The starting design was a 68-residue minibinder whose three helices lay against the helices of its target, a four helix bundle protein from Gilliamella.

Target sequence: MHNKLTNPTQSTFVQPKIFNDLVTLYQCYWQTHCHLPKSFKFTTGEAILTELTGAIRFAVLSNIVDRDNTEECQSAVKQLQLIRASLDVIKGLLCVGWKMKMISHGAFASFNQSIDNIQKQTTGWQRWFMAQVDDEDLN

Starting binder sequence: NTEGVDADNMSEEQMIALFRSLGGEAILKALLDRMDRALDEIFTDPEDRKDLKKLRAEVQELYDEVRQ

Modelled complex:
């Protein structure tokens, strides 16, 4: 269907790369999660899933803010910070899994690489929102 | 060199240092609390409870080490 081509750059809901990368991370982790021993799966594994779903939620909320609204941009900055914090928690929980021999060296390395890439993207996105807020604060 | 990217080659000291940089004390405290709730609310089979208690003890040791 066609139809919205006359809208300027006001994009409709578009999934950002960060969202897609978080969903991919979730999919990769789920493959590992399904094979974890019960004692680890239902404690540490569930904590990882909780942090992942929370991070995805914040990515969606940051994507739908009104980019001309200073208060909404400030909220997006905070939400991106929370994504990075959740990813740090996930790294820590994966580190526990690696130390307890629940997660292989290769899986641990792969998860860390994916997380680092997402964290770099959140930093860039946050800087963009902060630039919007700082310009408004000059007034 | 490139030590530290290979999990099998990472020393325990390097792992503890990395873990501390990630907020490891708070992470482990929250995890221990979650394990206690799981023992109270989810794990009823004696063998599953034994496995979780063993895992909890290992996490407690790590928590104590991180706190120093």
């Amino acid at each position: 269907m066609h139809n919205k081509l006359t809208n300027p750059t006001q994009s409709t809901f578009v999934q950002p790369k960060i969202f897609n990368d978080l969903v991919t991370l979730y999919q990769c982790y789920w493959q590992t999660h399904c094979h974890l021993p019960k004692s680890f799966k239902f404690t540490t594994g569930e904590a990882i899933l909780t942090e992942l779903t929370g991070a995805i939620r914040f990515a969606v909320l940051s994507n739908i803010v009104d980019r001309d609204n200073t208060e909404e941009c400030q909220s997006a900055v905070k939400q991106l910070q929370l994504i990075r914090a959740s990813l740090d928690v996930i790294k820590g929980l994966l580190c526990v899994g690696w130390k307890m021999k629940m997660i292989s060296h290769g899986a641990f390395a792969s998860f860390n690489q994916s997380i680092d890439n997402i964290q770099k993207q959140t930093t860039g996105w946050q800087r963009w929102f902060m630039a919007q807020v700082d310009d408004e604060d000059l007034n | 060199n490139t030590e530290g990217v290979d999990a099998d080659n990472m020393s325990e000291e390097q792992m503890i240092a990395l873990f501390r940089s990630l907020g490891g004390e708070a992470i482990l405290k929250a995890l221990l609390d979650r394990m206690d709730r799981a023992l109270d609310e989810i794990f009823t089979d004696p063998e599953d409870r034994k496995d979780l208690k063993k895992l909890r003890a290992e996490v407690q040791e790590l928590y104590d080490e991180v706190r120093q």

All structures and binding outcomes described here were computational predictions, and none was measured.

Helix 1 of the binder laid M15, F19 and L22 along the target stretch from D88 to K99, while binder E12 formed a salt bridge with target K99. Helix 2 placed I27 against target V89 and L93, and gathered L31, R34 and M35 around target T43. Helix 3 brought L52 and L55 to the region of target S39 and paired binder D48 with target K38. Near the binder's N terminus, a loop reached target H105 through the backbone of A7. Each candidate was made from the best design so far, called the incumbent, and compared with it.

The first candidate carried L31Y, in helix 2, where the leucine rested against target T43 and T44. With this mutation in place, the binder was predicted to hold the target far more loosely, and the starting design remained the incumbent. No reliable bound arrangement emerged, so the tyrosine's contacts could not be assigned. Its larger, rigid ring may have been too much for a space that accommodated leucine.

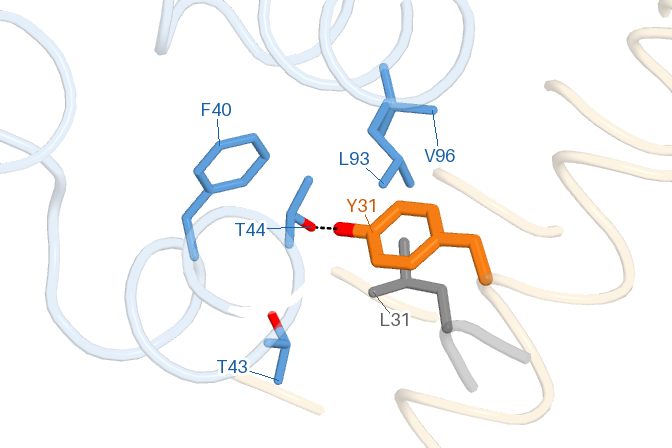
L31Y is shown near target F40, T43, T44, L93 and V96, with the old side chain in gray, the new one in orange and target residues in blue. In every panel, a dashed line is a polar contact in that particular model; the discussion ignores those that don't recur across predictions.

The next candidate combined D8E/E58D. Binder D8, in the N-terminal loop, only grazed target H105, while E58, in helix 3, lay against target M100. The predicted outcome, relative to the incumbent, was a gain, and both mutations were carried forward. E8 now leaned on target H105 and made a backbone hydrogen bond to it, while D58 kept the contact with target M100. Both exchanges preserved charge and altered reach. The closer fit of the loop offered a plausible explanation, but neither mutation was tested alone.

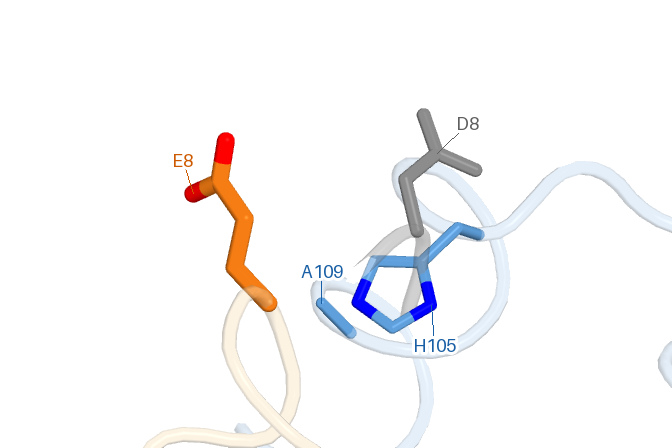
D8E is shown with target H105 and A109, the old binder superimposed on the new pose.

L22K replaced a helix 1 leucine that touched target D88 and K91. The binder bearing it was expected to engage the target less tightly than the incumbent did, and it was set aside. The lysine found no lasting partner, and binder A7 lost a contact with target F108. Although target D88 might seem to invite a positive charge, target K91 could repel one. Leucine probably served better by covering the carbon portions of both side chains.

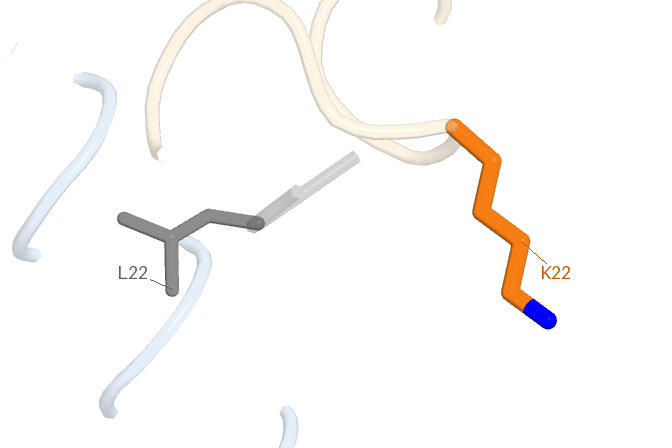
L22K is shown with the old binder superimposed on the new pose and no target residue near enough to draw.

In helix 3, L55K changed a leucine nestled against target S39, F40 and M100. The verdict was likely much worse binding, so the leucine stayed. Lysine retained those neighbors, reached target P37 and M102, and hydrogen-bonded to target S39, as did binder D51. Elsewhere, binder M15, L52 and D58 lost contact with target C95, T43 and M100, respectively. Placing a charge among phenylalanine and methionine side chains probably cost more in lost hydration than the new bonds repaid.

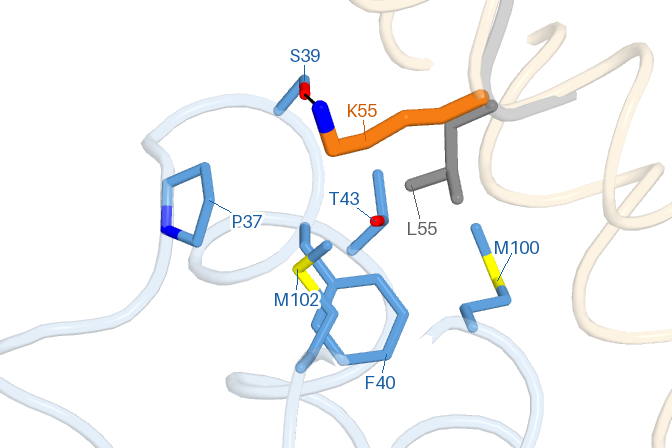
L55K is shown among target P37, S39, F40, T43, M100 and M102.

F19Y added a hydroxyl to the helix 1 ring that lay over target G92, C95 and V96. This candidate was modelled as a far weaker binder than the incumbent and was dropped. Tyrosine kept the same neighbors and hydrogen-bonded to the backbone of target G92 and V96. Binder L31 gained contact with target V96, but binder L62 parted from target K99 and M100. The site may have been too cramped for a longer, more polar residue, and backbone groups already bonded within a helix usually offer little reward to another partner.

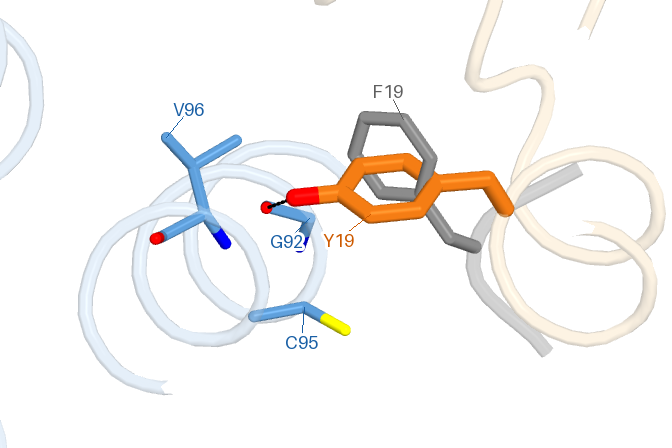
F19Y is shown against target G92, C95 and V96.

N9G/M15F altered a loop asparagine that brushed target H105 and a helix 1 methionine that, in the incumbent, met target C95, W98 and F108. With both mutations present, the binder was predicted to bind about as before, and the incumbent stood. G9 lay at the fringe of target W98 and H105, while F15 contacted target C95, W98 and K99. Binder L22 picked up target G92, and binder A7 lost target A109. One sizable nonpolar residue may have stood in for another, although opposing effects of the two mutations could also have cancelled.

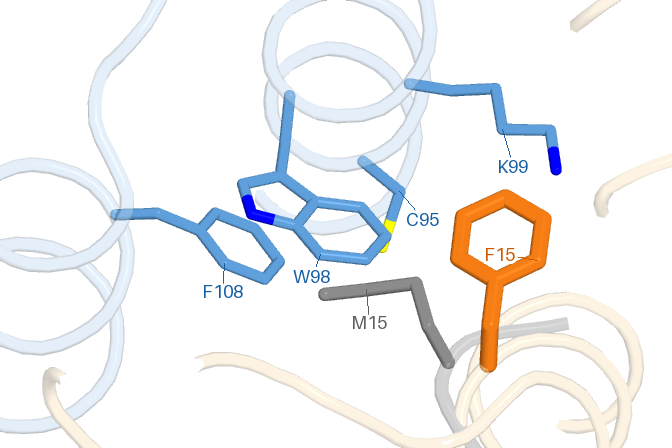
M15F is shown with target C95, W98, K99 and F108.

L18I changed a helix 1 leucine in light contact with target C95 and F108. Against the incumbent, the computed result was a loss, and the mutation was discarded. Isoleucine held no persistent contact, and binder A7 came away from target F108. The two residues are isomers, but isoleucine branches nearer the backbone, which may have drawn its bulk away from the target or suited the helix less well.

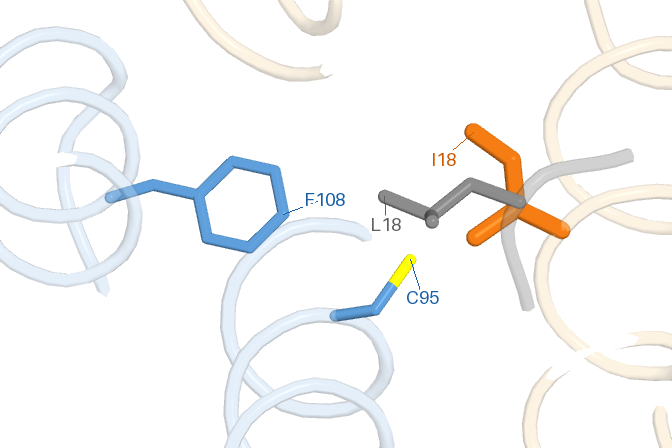
L18I is shown beside target C95 and F108.

T2G removed the side chain of a threonine near the binder's N terminus that had no regular target partner. The resulting binder was predicted to engage the target about as tightly as the incumbent, which was retained. Glycine likewise stayed free of the target, consistent with a loose end that contributed little in this design.

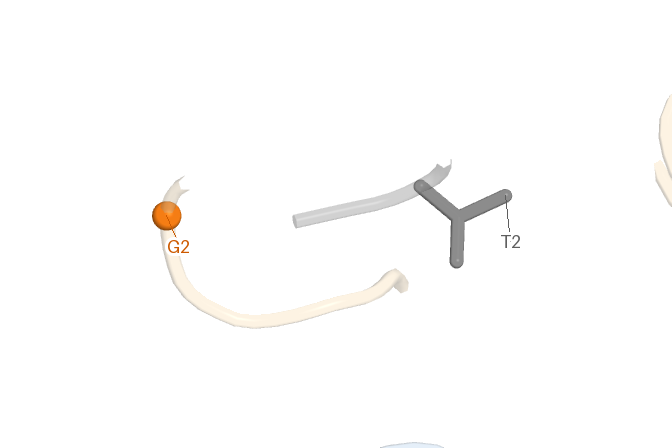
T2G is shown with the old binder overlaid on the new pose and no target residue within drawing range.

T2D put a negative charge in place of the same unengaged threonine. In short, the prediction was no real change in binding, and T2 was kept. Aspartate also formed no stable contact, so its charge presumably remained in water.

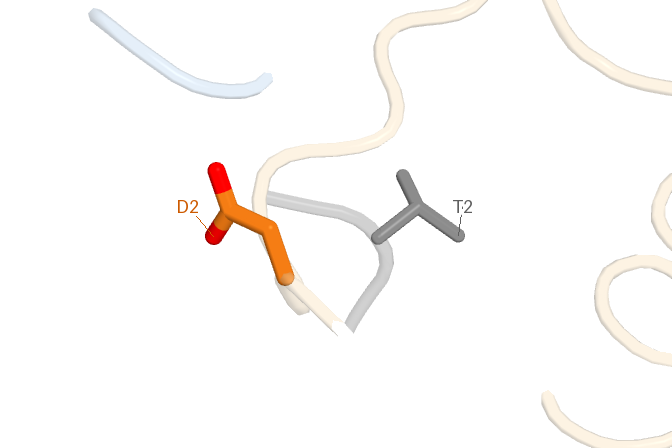
T2D is shown with the old binder overlaid on the new pose and no target residue close enough to include.

L55Q exchanged the helix 3 leucine beside target S39, F40 and M100 for a neutral amide. The candidate ranked far below the incumbent in predicted binding and was not kept. Glutamine hydrogen-bonded to target S39 and still touched target F40, but both it and binder L62 lost target M100. Taken with L55K, this suggested that the site wanted a nonpolar side chain, since a polar one fared badly even without a charge.

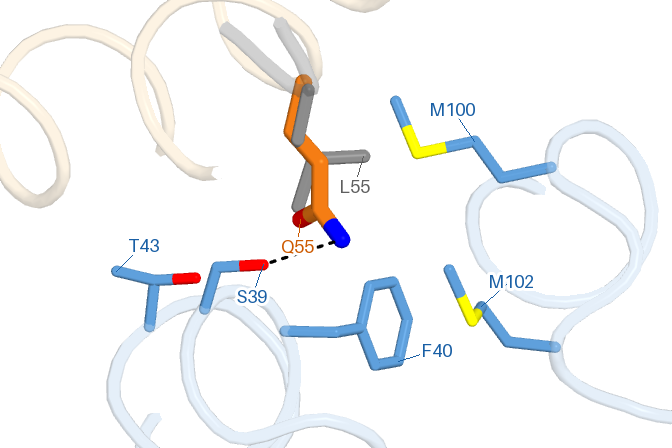
L55Q is shown among target S39, F40, T43, M100 and M102.

F19L substituted leucine for the helix 1 phenylalanine covering target G92, C95 and V96. Once this mutation was made, the binder was predicted to bind more tightly, and it became the incumbent. Leucine touched target G92 and C95 but no longer V96. Binder M10 gained target F108, while binder L31 and L62 lost target T43 and K99, respectively. The order of leucine over phenylalanine over tyrosine suggested that a compact nonpolar residue let the surrounding surfaces settle together more comfortably.

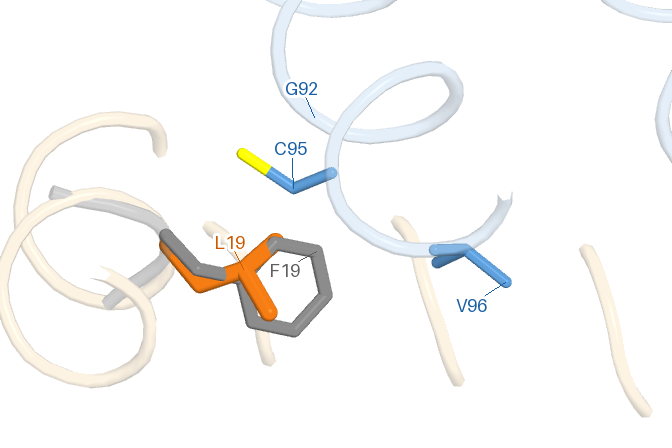
F19L is shown against target G92, C95 and V96.

M35L changed a helix 2 methionine that leaned on target T43. Compared with the new incumbent, the predicted outcome was a loss, and methionine was retained. Leucine still met target T43, but binder L52 lost that residue and binder L55 lost target S39. Methionine's flexible, unbranched chain may have left helix 3 more room to seat itself.

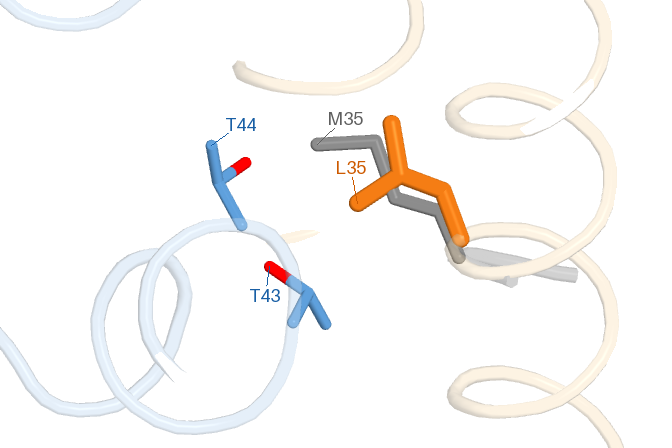
M35L is shown beside target T43 and T44.

A7Y enlarged an N-terminal loop alanine that sat against target F108 and A109. The binder bearing it was expected to engage the target more tightly than the incumbent, and took its place. Tyrosine stretched across target A109, N112, Q113 and D116, hydrogen-bonding to D116 while its backbone bonded to target H105. Binder T2 gained a hydrogen bond to target K91, binder E3 a salt bridge with target K120, and binder L62 a contact with target V96. A ring with a polar tip appeared to suit this fairly polar surface, and it may have anchored the nearby terminus.

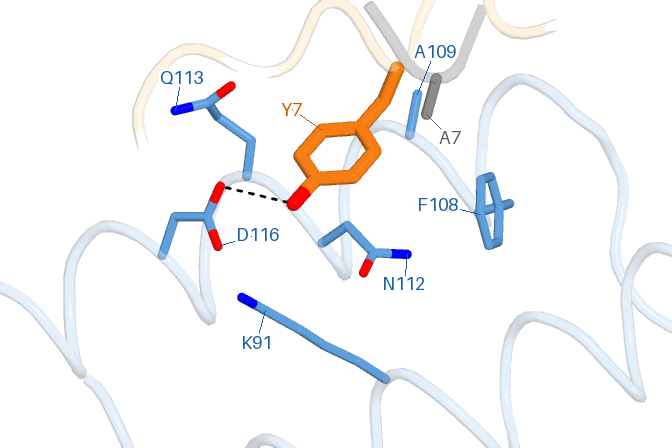
A7Y is shown with target K91, F108, A109, N112, Q113 and D116.

L52Y introduced tyrosine in helix 3, where leucine adjoined target S39 and T43. The verdict was likely worse binding, and the incumbent was unchanged. Tyrosine kept both neighbors, while binder V59 and L62 gained contacts with target M100 and K99, respectively. These contacts did not explain the decline.

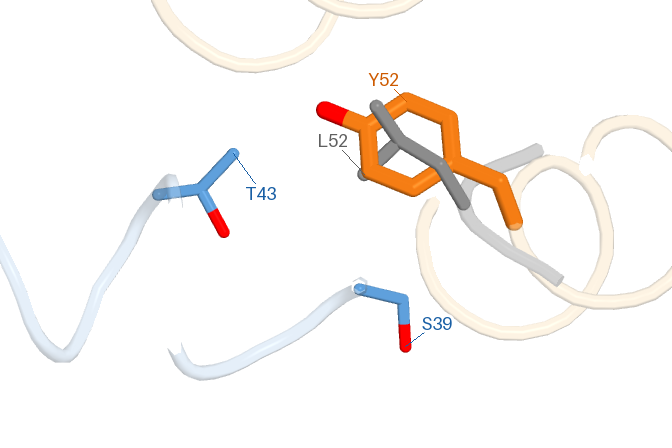
L52Y is shown beside target S39 and T43.

E12Y replaced the helix 1 glutamate that lay along target K99 and formed a salt bridge with it. This candidate was modelled as comparable to the incumbent and was not carried forward. Tyrosine remained against target K99 without the charge pairing, and binder L62 lost target V96 and M100. Contact between the ring and the lysine chain may have compensated, or the salt bridge may have been worth little to begin with.

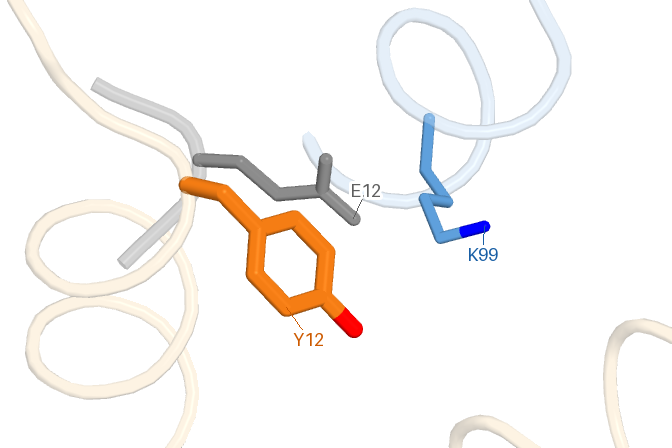
E12Y is shown next to target K99.

M15V/L28Y changed the helix 1 methionine then touching target C95, W98 and K99, together with a helix 2 leucine that skimmed target V96. With the pair in place, the binder was predicted to bind more loosely, and neither was kept. V15 met target C95, W98 and F108, and Y28 pressed on target V96. Binder E12 and L62 gained target W98 and K99, respectively, but binder M10 lost target W98 and binder L31 lost target V96. Valine may have suited the helix poorly, or tyrosine may have displaced L31; the effects could not be separated.

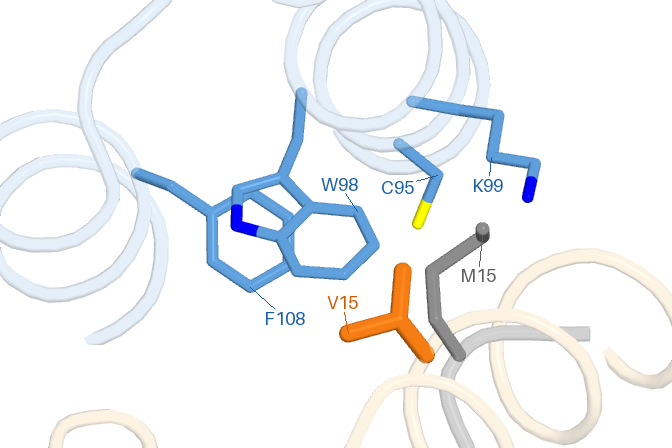
M15V is shown with target C95, W98, K99 and F108.

M10H/S11E altered the loop leading into helix 1, where the methionine rested on target W98 and F108 and the serine just reached W98. The computed outcome against the incumbent was a loss, and the pair was rejected. Histidine made no sustained contact, although E11 settled against target W98, and binder L18 and D48 gained contacts with target F108 and K38, respectively. Binder T2 lost its hydrogen bonds to target K91 and D116, and binder E3 its salt bridge with target K120. Removing methionine from the aromatic patch may have loosened the loop, but the added glutamate could also have contributed.

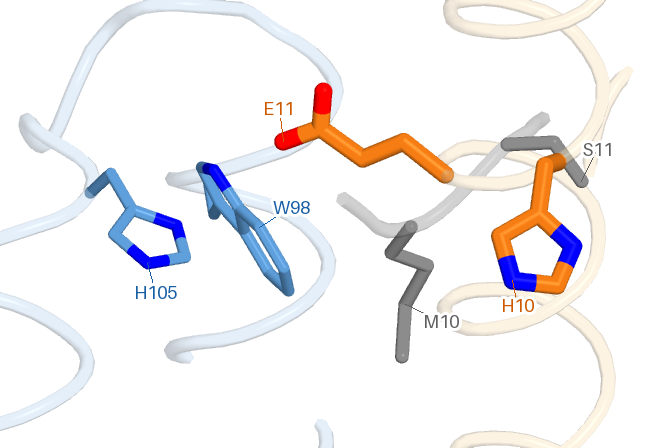
M10H/S11E is shown with target W98 and H105, the old binder superimposed on the new pose.

The best design overall was therefore A7Y/D8E/F19L/E58D. Its predicted binding was far better than that of the starting design, and its interface was modelled with confidence.

Final binder sequence: NTEGVDYENMSEEQMIALLRSLGGEAILKALLDRMDRALDEIFTDPEDRKDLKKLRADVQELYDEVRQ

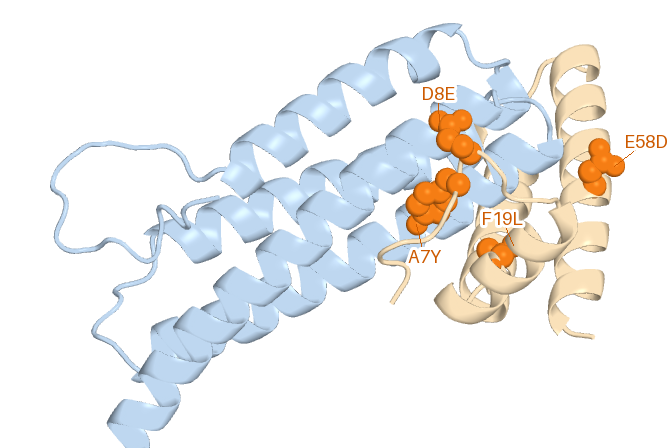
The whole final complex is shown with the target in pale blue, the binder in pale orange and the side chains that differ from the start as orange spheres.

Taken together, the predictions favored a binder that covered this target's helices with nonpolar side chains of moderate size. Leucine was preferred at binder position 19 over target G92 and C95, at 31 beside target T43 and T44, and at 55 against target F40 and M100. Binder L18, L22, M35 and L52 also outperformed the replacements tried. In the N-terminal loop, the predictions favored tyrosine at position 7, reaching toward target N112 and D116. Support for binder E8 by target H105, M10 and M15 by target W98, and D58 by target M100 was less direct, because it came from paired mutations. Binder positions 2 and 12 tolerated the changes tested, although position 2 was varied only before it engaged the target.

The predictions argued most strongly against polar or charged residues at binder position 55 and tyrosine at 19 or 31. They also disfavored lysine at 22, tyrosine at 52, and even conservative changes of shape at 18 and 35. New hydrogen bonds accompanied predicted gains along the loop, but did not make up for a poorly matched side chain in the nonpolar center of the interface.